The target was a nucleoside deaminase from Haloprofundus: MSSPNFDDFDHESHIREAFALAREAAGRGDRPFGSVLVRDDDIVEADSNRVVTENDIRRHPELHLAYRACREYDSAERAEMVMYTSTEPCPMCAGGMTSAGFGRVVYSVGGDEISEFTGSGPSVRSAEILDGTTSVVGPVLNDEGREIHREFDW

The starting binder was a nanobody, numbered sequentially along its chain: QVQLQESGGGSVQPGGSLTLSCAASGYTDIPFRGGWFRQAPGKENEGVAAIFVAVGKTTYADSVKGRFTISRDNAKDTVYLRMNSLKPEDTAIYYCASLSYDSSSGRLKDYWGQGTQVTVSS

Structure prediction before any mutation:
């Protein structure tokens, strides 16, 4: 039985899974960010932002999933994973992801767009940091992703 | 913690219909996938149908395609399995399952119901 290749994955479904996590974070009092890890088109891990409620700058979902994946999966398994995330990983998270070695990351809202909502954004895009390690794909469902930030009281 | 409760099982003659329900209680933060599995006597657990909550995509085992329909009422957190044209081979304990993000643990978890018996015989 062959594994589905990346082009056949349900990218929009997985991005919407990340959106649900972003909204959950916002409802809890955290910032609206969510991410999932997918292997063979099947969700295997999920996390939402907990930076405010846990008082922990490391609790971006991308970085936390990279940390958990390194503990729970071997490098071959992680290379088969795709992260779907509501917003492009910031430089901190992209740095951690180079250690995880995910095959791809798919984002909805780009780092170059986040300043419209927060007043500031990263000077380095995730693709520069992840070059040679993780393919960066996006935007996907950009209008839906941006709506989450419009709904949030920044 | 999510708790899943199946209902709608029972006995029916071949060619009959039943609808199973799976109600979720104990607030889960995010359901991602609902599904039905079954276990016939002496057989391994078999996936029957699944629904992906975000987009409503459905999948079915080949043995039930065209006869069974999975659906979800998001407002009630309830997943249904409408079973038509039932055959004796469909006799099994049917279990609902939910793959959900559990906010309290911060983990993706599989939740399972207790099962409901479906018997198809004359």
């Amino acid at each position: 039985m062959s594994s589905p290749n990346f082009d056949d994955f349900d990218h929009e479904s997985h991005i919407r899974e990340a959106f649900a996590l972003a909204r959950e974070a916002a409802g809890r009092g955290d910032r609206p960010f969510g991410s999932v890890l997918v292997r063979d088109d099947d969700i295997v891990e999920a996390d939402s932002n907990r930076v405010v409620t846990e008082n922990d700058i490391r609790r971006h979902p991308e970085l936390h999933l990279a940390y958990r994946a390194c503990r729970e999966y071997d490098s071959a398994e992680r290379a088969e994973m795709v992260m779907y995330t509501s917003t492009e990983p910031c430089p901190m998270c992209a740095g951690g992801m180079t250690s995880a070695g995910f095959g791809r990351v798919v984002y909805s809202v780009g780092g170059d767009e986040i300043s419209e909502f927060t007043g500031s954004g990263p000077s380095v895009r995730s693709a520069e940091i992840l070059d040679g390690t993780t393919s960066v794909v996006g935007p996907v469902l950009n209008d839906e992703g941006r709506e989450i930030h419009r709904e949030f009281d920044w | 913690q999510v708790q899943l409760q199946e209902s709608g099982g029972g006995s029916v003659q071949p060619g009959g219909s039943l609808t199973l329900s799976c109600a979720a209680s104990g607030y889960t933060d995010i359901p991602f996938r609902g599904g039905w599995f079954r276990q016939a006597p002496g057989k391994e657990n078999e996936g029957v149908a699944a629904i992906f909550v975000a987009v409503g995509k459905t999948t079915y085992a080949d043995s039930v395609k065209g006869r069974f329909t999975i659906s979800r009422d998001n407002a009630k957190d309830t997943v249904y399995l409408r079973m038509n044209s039932l055959k004796p081979e469909d006799t099994a304990i049917y279990y609902c399952a939910s793959l959900s993000y559990d906010s309290s643990s911060g983990r993706l978890k599989d939740y399972w119901g207790q099962g409901t018996q479906v018997t198809v015989s004359s």

On the target, the site comprised a helical face from Ser13 to Arg28, strand residues Asp42 to Ser48, helical Arg68 and Glu72, and loop residues Asp10, Asp41 and Arg50. Every structure and binding effect described here was computed rather than measured. Each mutant was made from, and compared with, the working design, initially the starting nanobody.

## Tyr101Ser

The binder's Tyr101, in CDR3, packed against target Leu21, Ala46 and Asp47 and hydrogen-bonded to Ser48 and Arg50. Once Tyr101Ser was introduced, the nanobody became a far weaker predicted binder. No reliable pose emerged; serine was probably too short to replace these contacts.

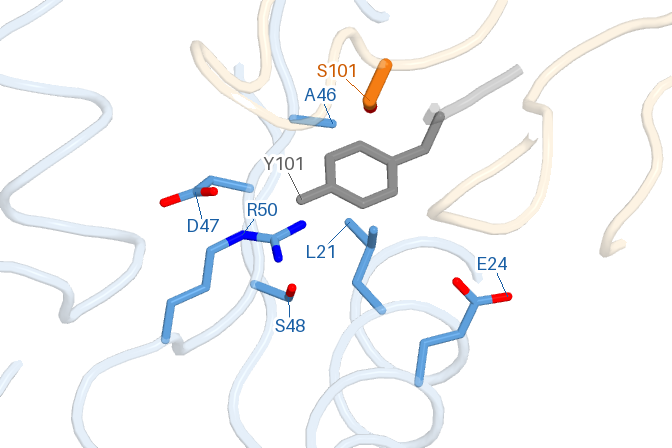
Tyr101Ser near target Leu21, Ser48 and Arg50, with the old side chain gray, the new one orange and target residues blue. Only one of the repeated predictions is pictured each time, with dashes for its possible hydrogen bonds; the text goes by what most predictions agree on, which may be fewer bonds.

## Phe32Gly

In CDR1, Phe32 lay against target Glu17, Leu21 and Ile43. The Phe32Gly mutant was expected to bind much more weakly, and could not be placed with confidence. Removing the ring presumably left a hydrophobic patch between helix and strand uncovered.

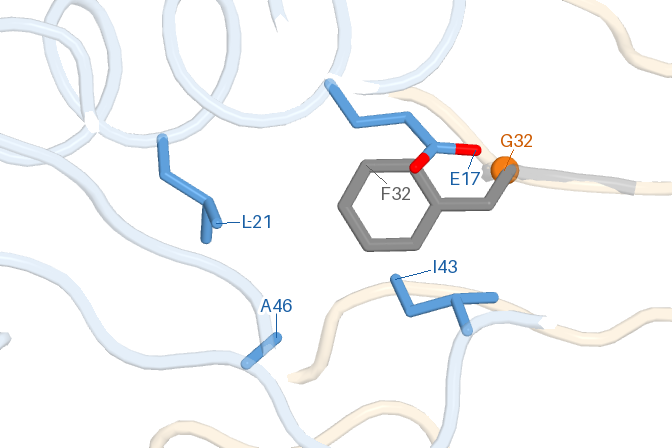
Phe32Gly, overlaid on the earlier pose, with target Glu17, Leu21 and Ile43.

## Gly106Arg

The backbone of CDR3 Gly106 hydrogen-bonded to target Arg68. In the Gly106Arg mutant, predicted recognition was far poorer, with no dependable pose. A bulky cation may have been crowded and repelled near target Arg50 and Arg68.

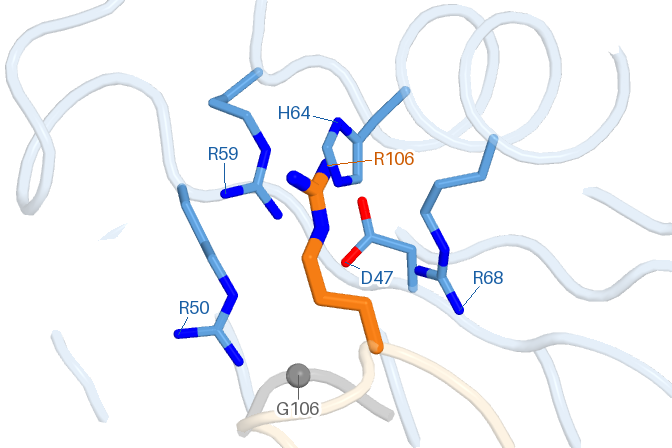
Gly106Arg, overlaid on the earlier pose, with target Arg50, His64 and Arg68.

## Tyr101Met

Tyr101Met replaced the ring spanning target Leu21 and Ser48 with a flexible, nonpolar chain. The computed outcome was strongly negative for binding. Met101 touched only Ala46, and the pose shifted: binder Ile30 lost target Ala20, Leu21 and Glu24, while binder Phe32 reached Ala46 and binder Arg107 gained a salt bridge to Glu45 and packing on Glu72. These gains apparently could not replace tyrosine's packing and hydrogen bonds.

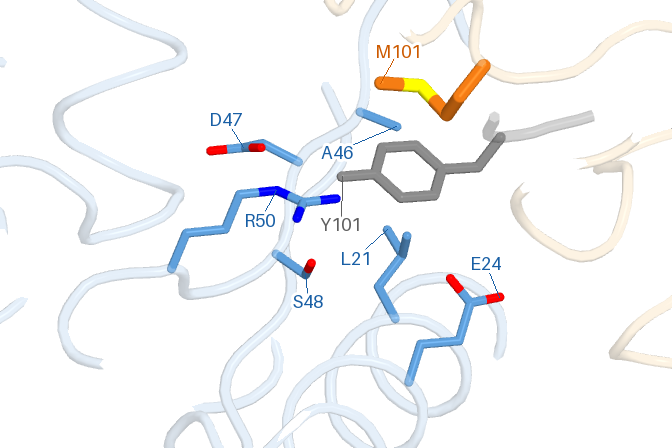
Tyr101Met with target Leu21, Ala46, Ser48 and Arg50.

## Tyr101Asn

Tyr101Asn put an amide in place of the tyrosine that bonded to target Ser48 and Arg50. The prediction was that binding fell sharply, and no credible pose was found. Asparagine can form hydrogen bonds, but likely lacked the necessary reach and surface.

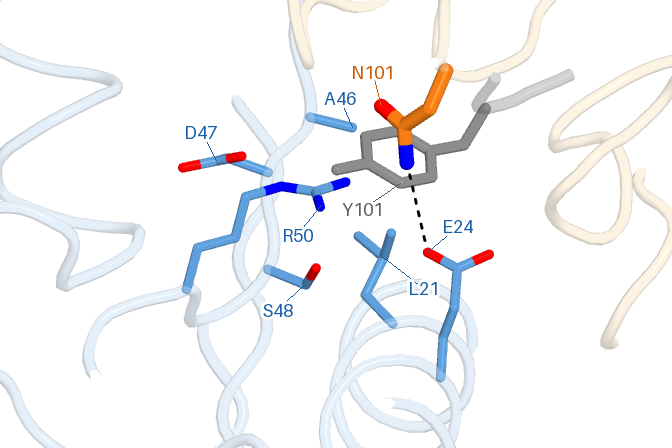
Tyr101Asn with target Leu21, Ser48 and Arg50.

## Ile30Tyr

Ile30, in CDR1, rested on target Ala20, Leu21 and Glu24. With Ile30Tyr, modelled binding deteriorated greatly and the pose became uncertain. This helical surface may have had too little room for an aromatic ring.

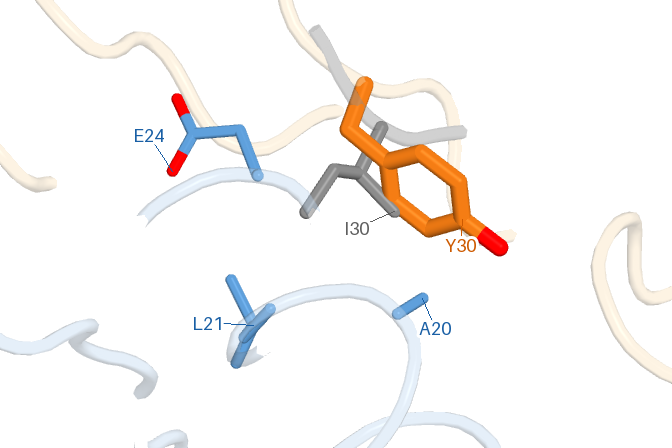
Ile30Tyr with target Ala20, Leu21 and Glu24.

## Phe32Pro

Phe32Pro exchanged the ring covering target Glu17, Leu21 and Ile43 for a small, rigid residue. The nanobody became a much weaker predicted binder, without a trustworthy pose. Proline probably failed to fill the space and may also have distorted CDR1.

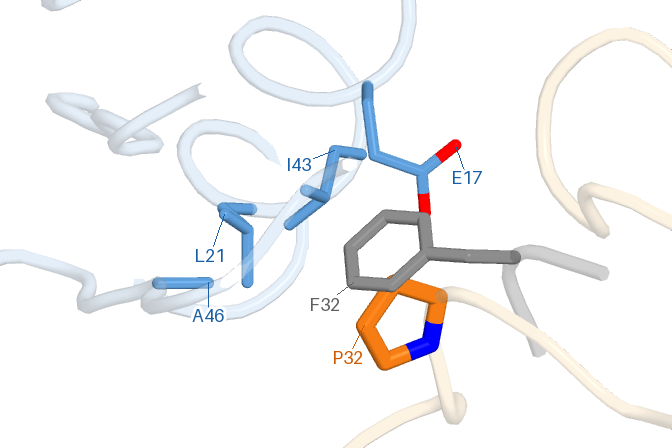
Phe32Pro with target Glu17, Leu21 and Ile43.

## Lys57His + Leu99Ala

Lys57 in CDR2 only grazed target Asp10, as Leu99 in CDR3 did target Ile43. The Lys57His + Leu99Ala mutant was expected to bind far more weakly, and gave no reliable pose. Such slight contacts did not explain the loss, and neither substitution was tested alone.

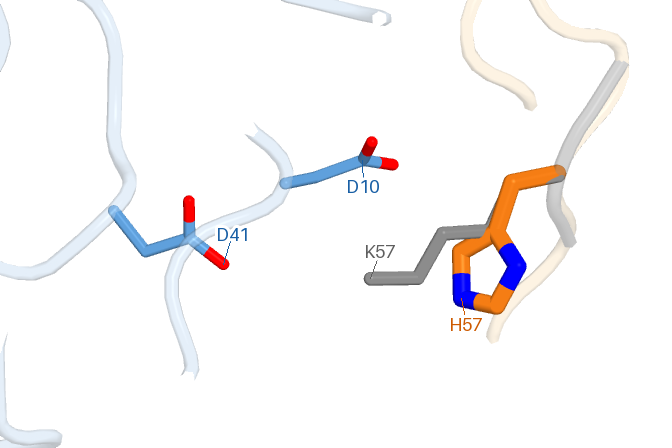
Lys57His, overlaid on the earlier pose, with target Asp10 and Asp41.

## Phe32Trp

Phe32Trp enlarged the aromatic group facing target Glu17, Leu21 and Ile43. Predicted recognition was much poorer, and the binder's placement was unresolved. Since smaller residues had also fared badly, the patch seemed to require a close fit.

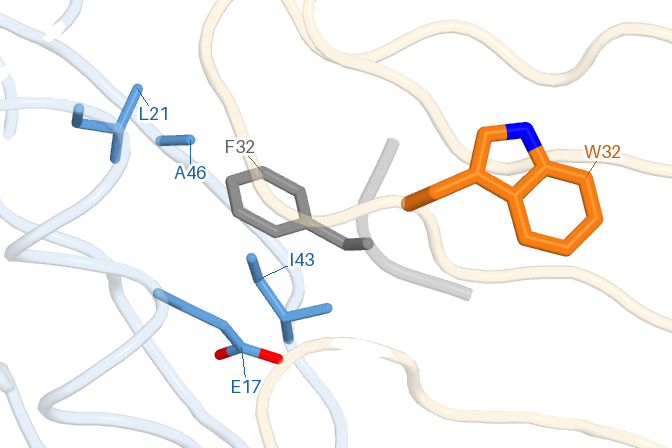
Phe32Trp, overlaid on the earlier pose, with target Glu17, Leu21 and Ile43.

## Val55Ser

Val55, in CDR2, packed against target Ser13 and Arg16. The computed effect of Val55Ser was positive for binding, and this mutant became the working design. Ser55 only brushed Asp10 and Ser13, while binder Ala54 now packed on Ser13. A small polar residue may have suited this polar edge and let its neighbour settle closer.

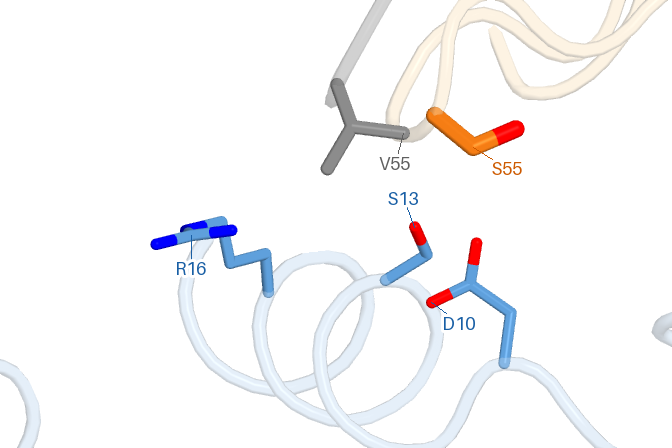
Val55Ser with target Asp10, Ser13 and Arg16.

## Tyr101Asp

In the working design, Tyr101 still contacted target Leu21 and Ala46 and bonded to Ser48 and Arg50. For Tyr101Asp, predicted binding was down steeply, with no convincing pose. Any attraction to Arg50 apparently could not offset losing the ring, and target Glu24 and Asp47 may have repelled the carboxylate.

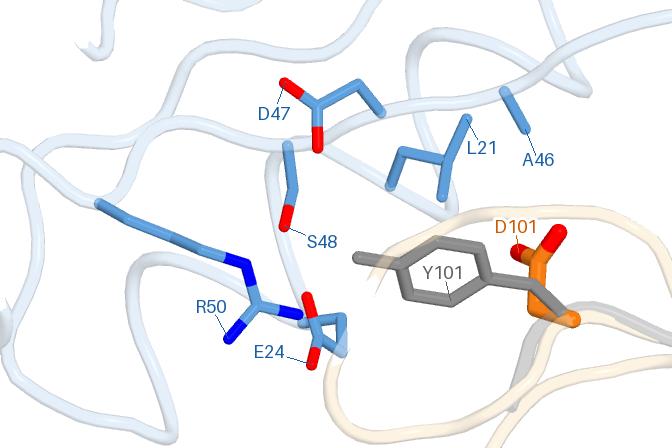
Tyr101Asp, overlaid on the earlier pose, with target Glu24, Asp47 and Arg50.

## Ser103Lys

Ser103, in CDR3, hydrogen-bonded to target Glu24 and, through its backbone, to Arg50. With Ser103Lys, modelled binding deteriorated severely and no pose could be trusted. Although lysine might pair with glutamate, it was probably too long here, and brought positive charge near target Arg28 and Arg50.

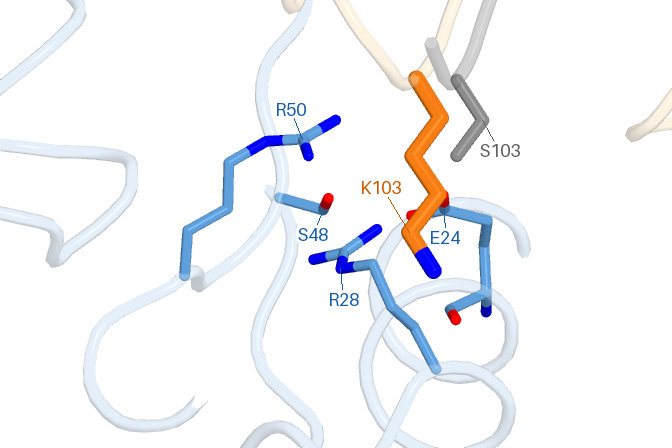
Ser103Lys, overlaid on the earlier pose, with target Glu24, Arg28 and Arg50.

## Asp29Ser

Asp29, in CDR1, made no persistent contact with the target. Once Asp29Ser was introduced, the nanobody became a tighter predicted binder, and the substitution was kept. Ser29 also lacked steady contacts, so these offered no explanation; removing negative charge near an acidic surface may have helped.

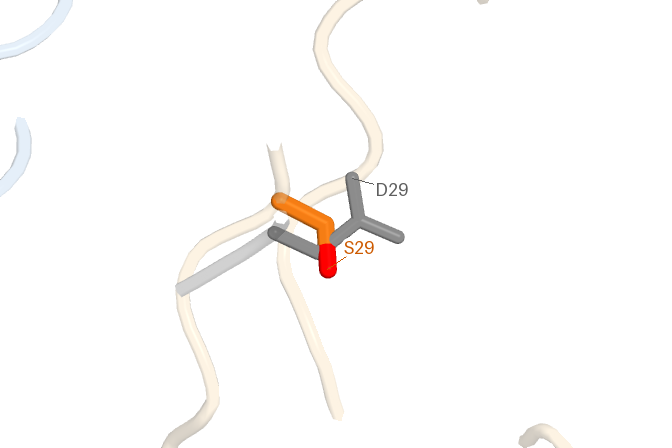
Asp29Ser, with no target residue close enough to be drawn.

## Phe52Lys + Ala54Val

In CDR2, Phe52 made marginal contact with target Asp42, and Ala54 packed on Ser13. The Phe52Lys + Ala54Val mutant was expected to bind more tightly, and both substitutions were carried forward. Lys52 formed salt bridges with Asp41 and Asp42 and a hydrogen bond to the Asp41 backbone, while Val54 covered Ser13, Arg16 and Glu17. Charge pairing and fuller packing were both plausible causes, but their shares could not be separated.

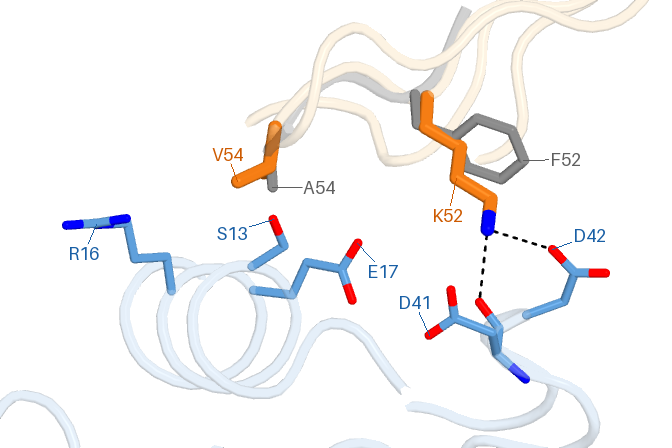
Phe52Lys + Ala54Val with target Ser13, Arg16, Glu17, Asp41 and Asp42.

## Phe32Met

Phe32 still lay against target Glu17, Leu21 and Ile43. In the Phe32Met mutant, predicted recognition was poorer, and the substitution was not kept. Met32 retained Glu17 and Ile43 but lost Leu21, suggesting that a flexible hydrophobic chain only partly reproduced the ring's fit.

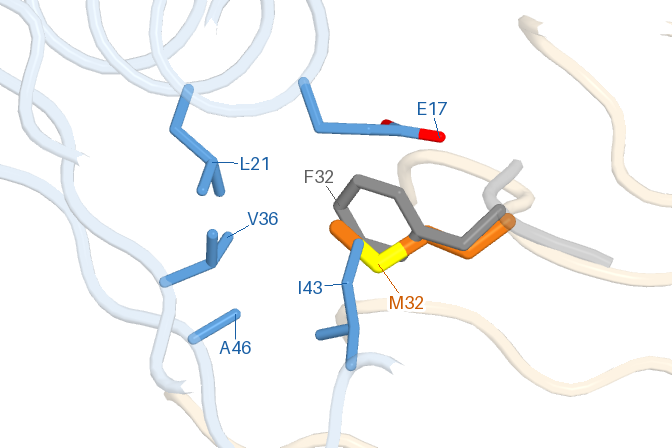
Phe32Met with target Glu17, Leu21 and Ile43.

## The final design and the target's preferences

The best design carried Asp29Ser + Phe52Lys + Ala54Val + Val55Ser: QVQLQESGGGSVQPGGSLTLSCAASGYTSIPFRGGWFRQAPGKENEGVAAIKVVSGKTTYADSVKGRFTISRDNAKDTVYLRMNSLKPEDTAIYYCASLSYDSSSGRLKDYWGQGTQVTVSS

It was predicted, with a confident interface, to bind far better than the starting nanobody. In this complex, binder Ser29 and Tyr101 both packed on target Glu24, and binder Ile30 retained only Ala20.

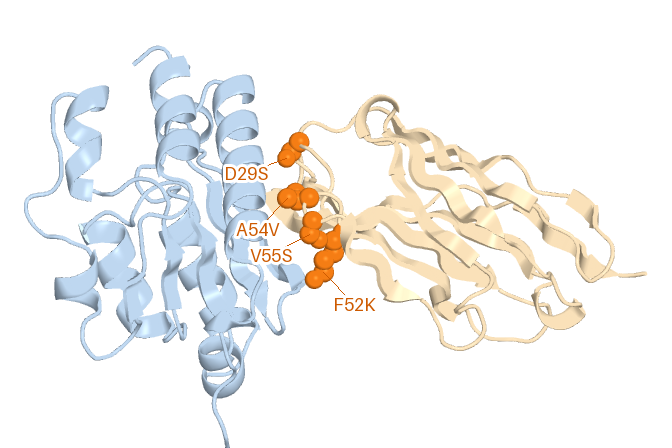
The final complex, with the target pale blue, the binder pale orange and side chains differing from the start as orange spheres.

The predictions favored a core of two aromatic binder residues: Phe32, fitted over target Leu21 and Ile43, and Tyr101, combining packing with hydrogen bonds to Ser48 and Arg50. Every replacement tried at either position lowered predicted binding. Around them, the binder did better with isoleucine at 30, serine at 103 and glycine at 106 than with the larger residues tested. Binder Arg107, paired with target Glu72, and Leu108, lying along Ile43 to Ala46, also held the interface but were never varied.

Predicted gains came at the periphery, from serines at binder positions 29 and 55, and from Lys52 facing target Asp41 and Asp42 together with Val54 against the helix. The predictions argued against resizing the core aromatics, placing long cations near the target's arginines, or assuming that lightly contacting residues, such as the Lys57 and Leu99 pair, could be changed freely.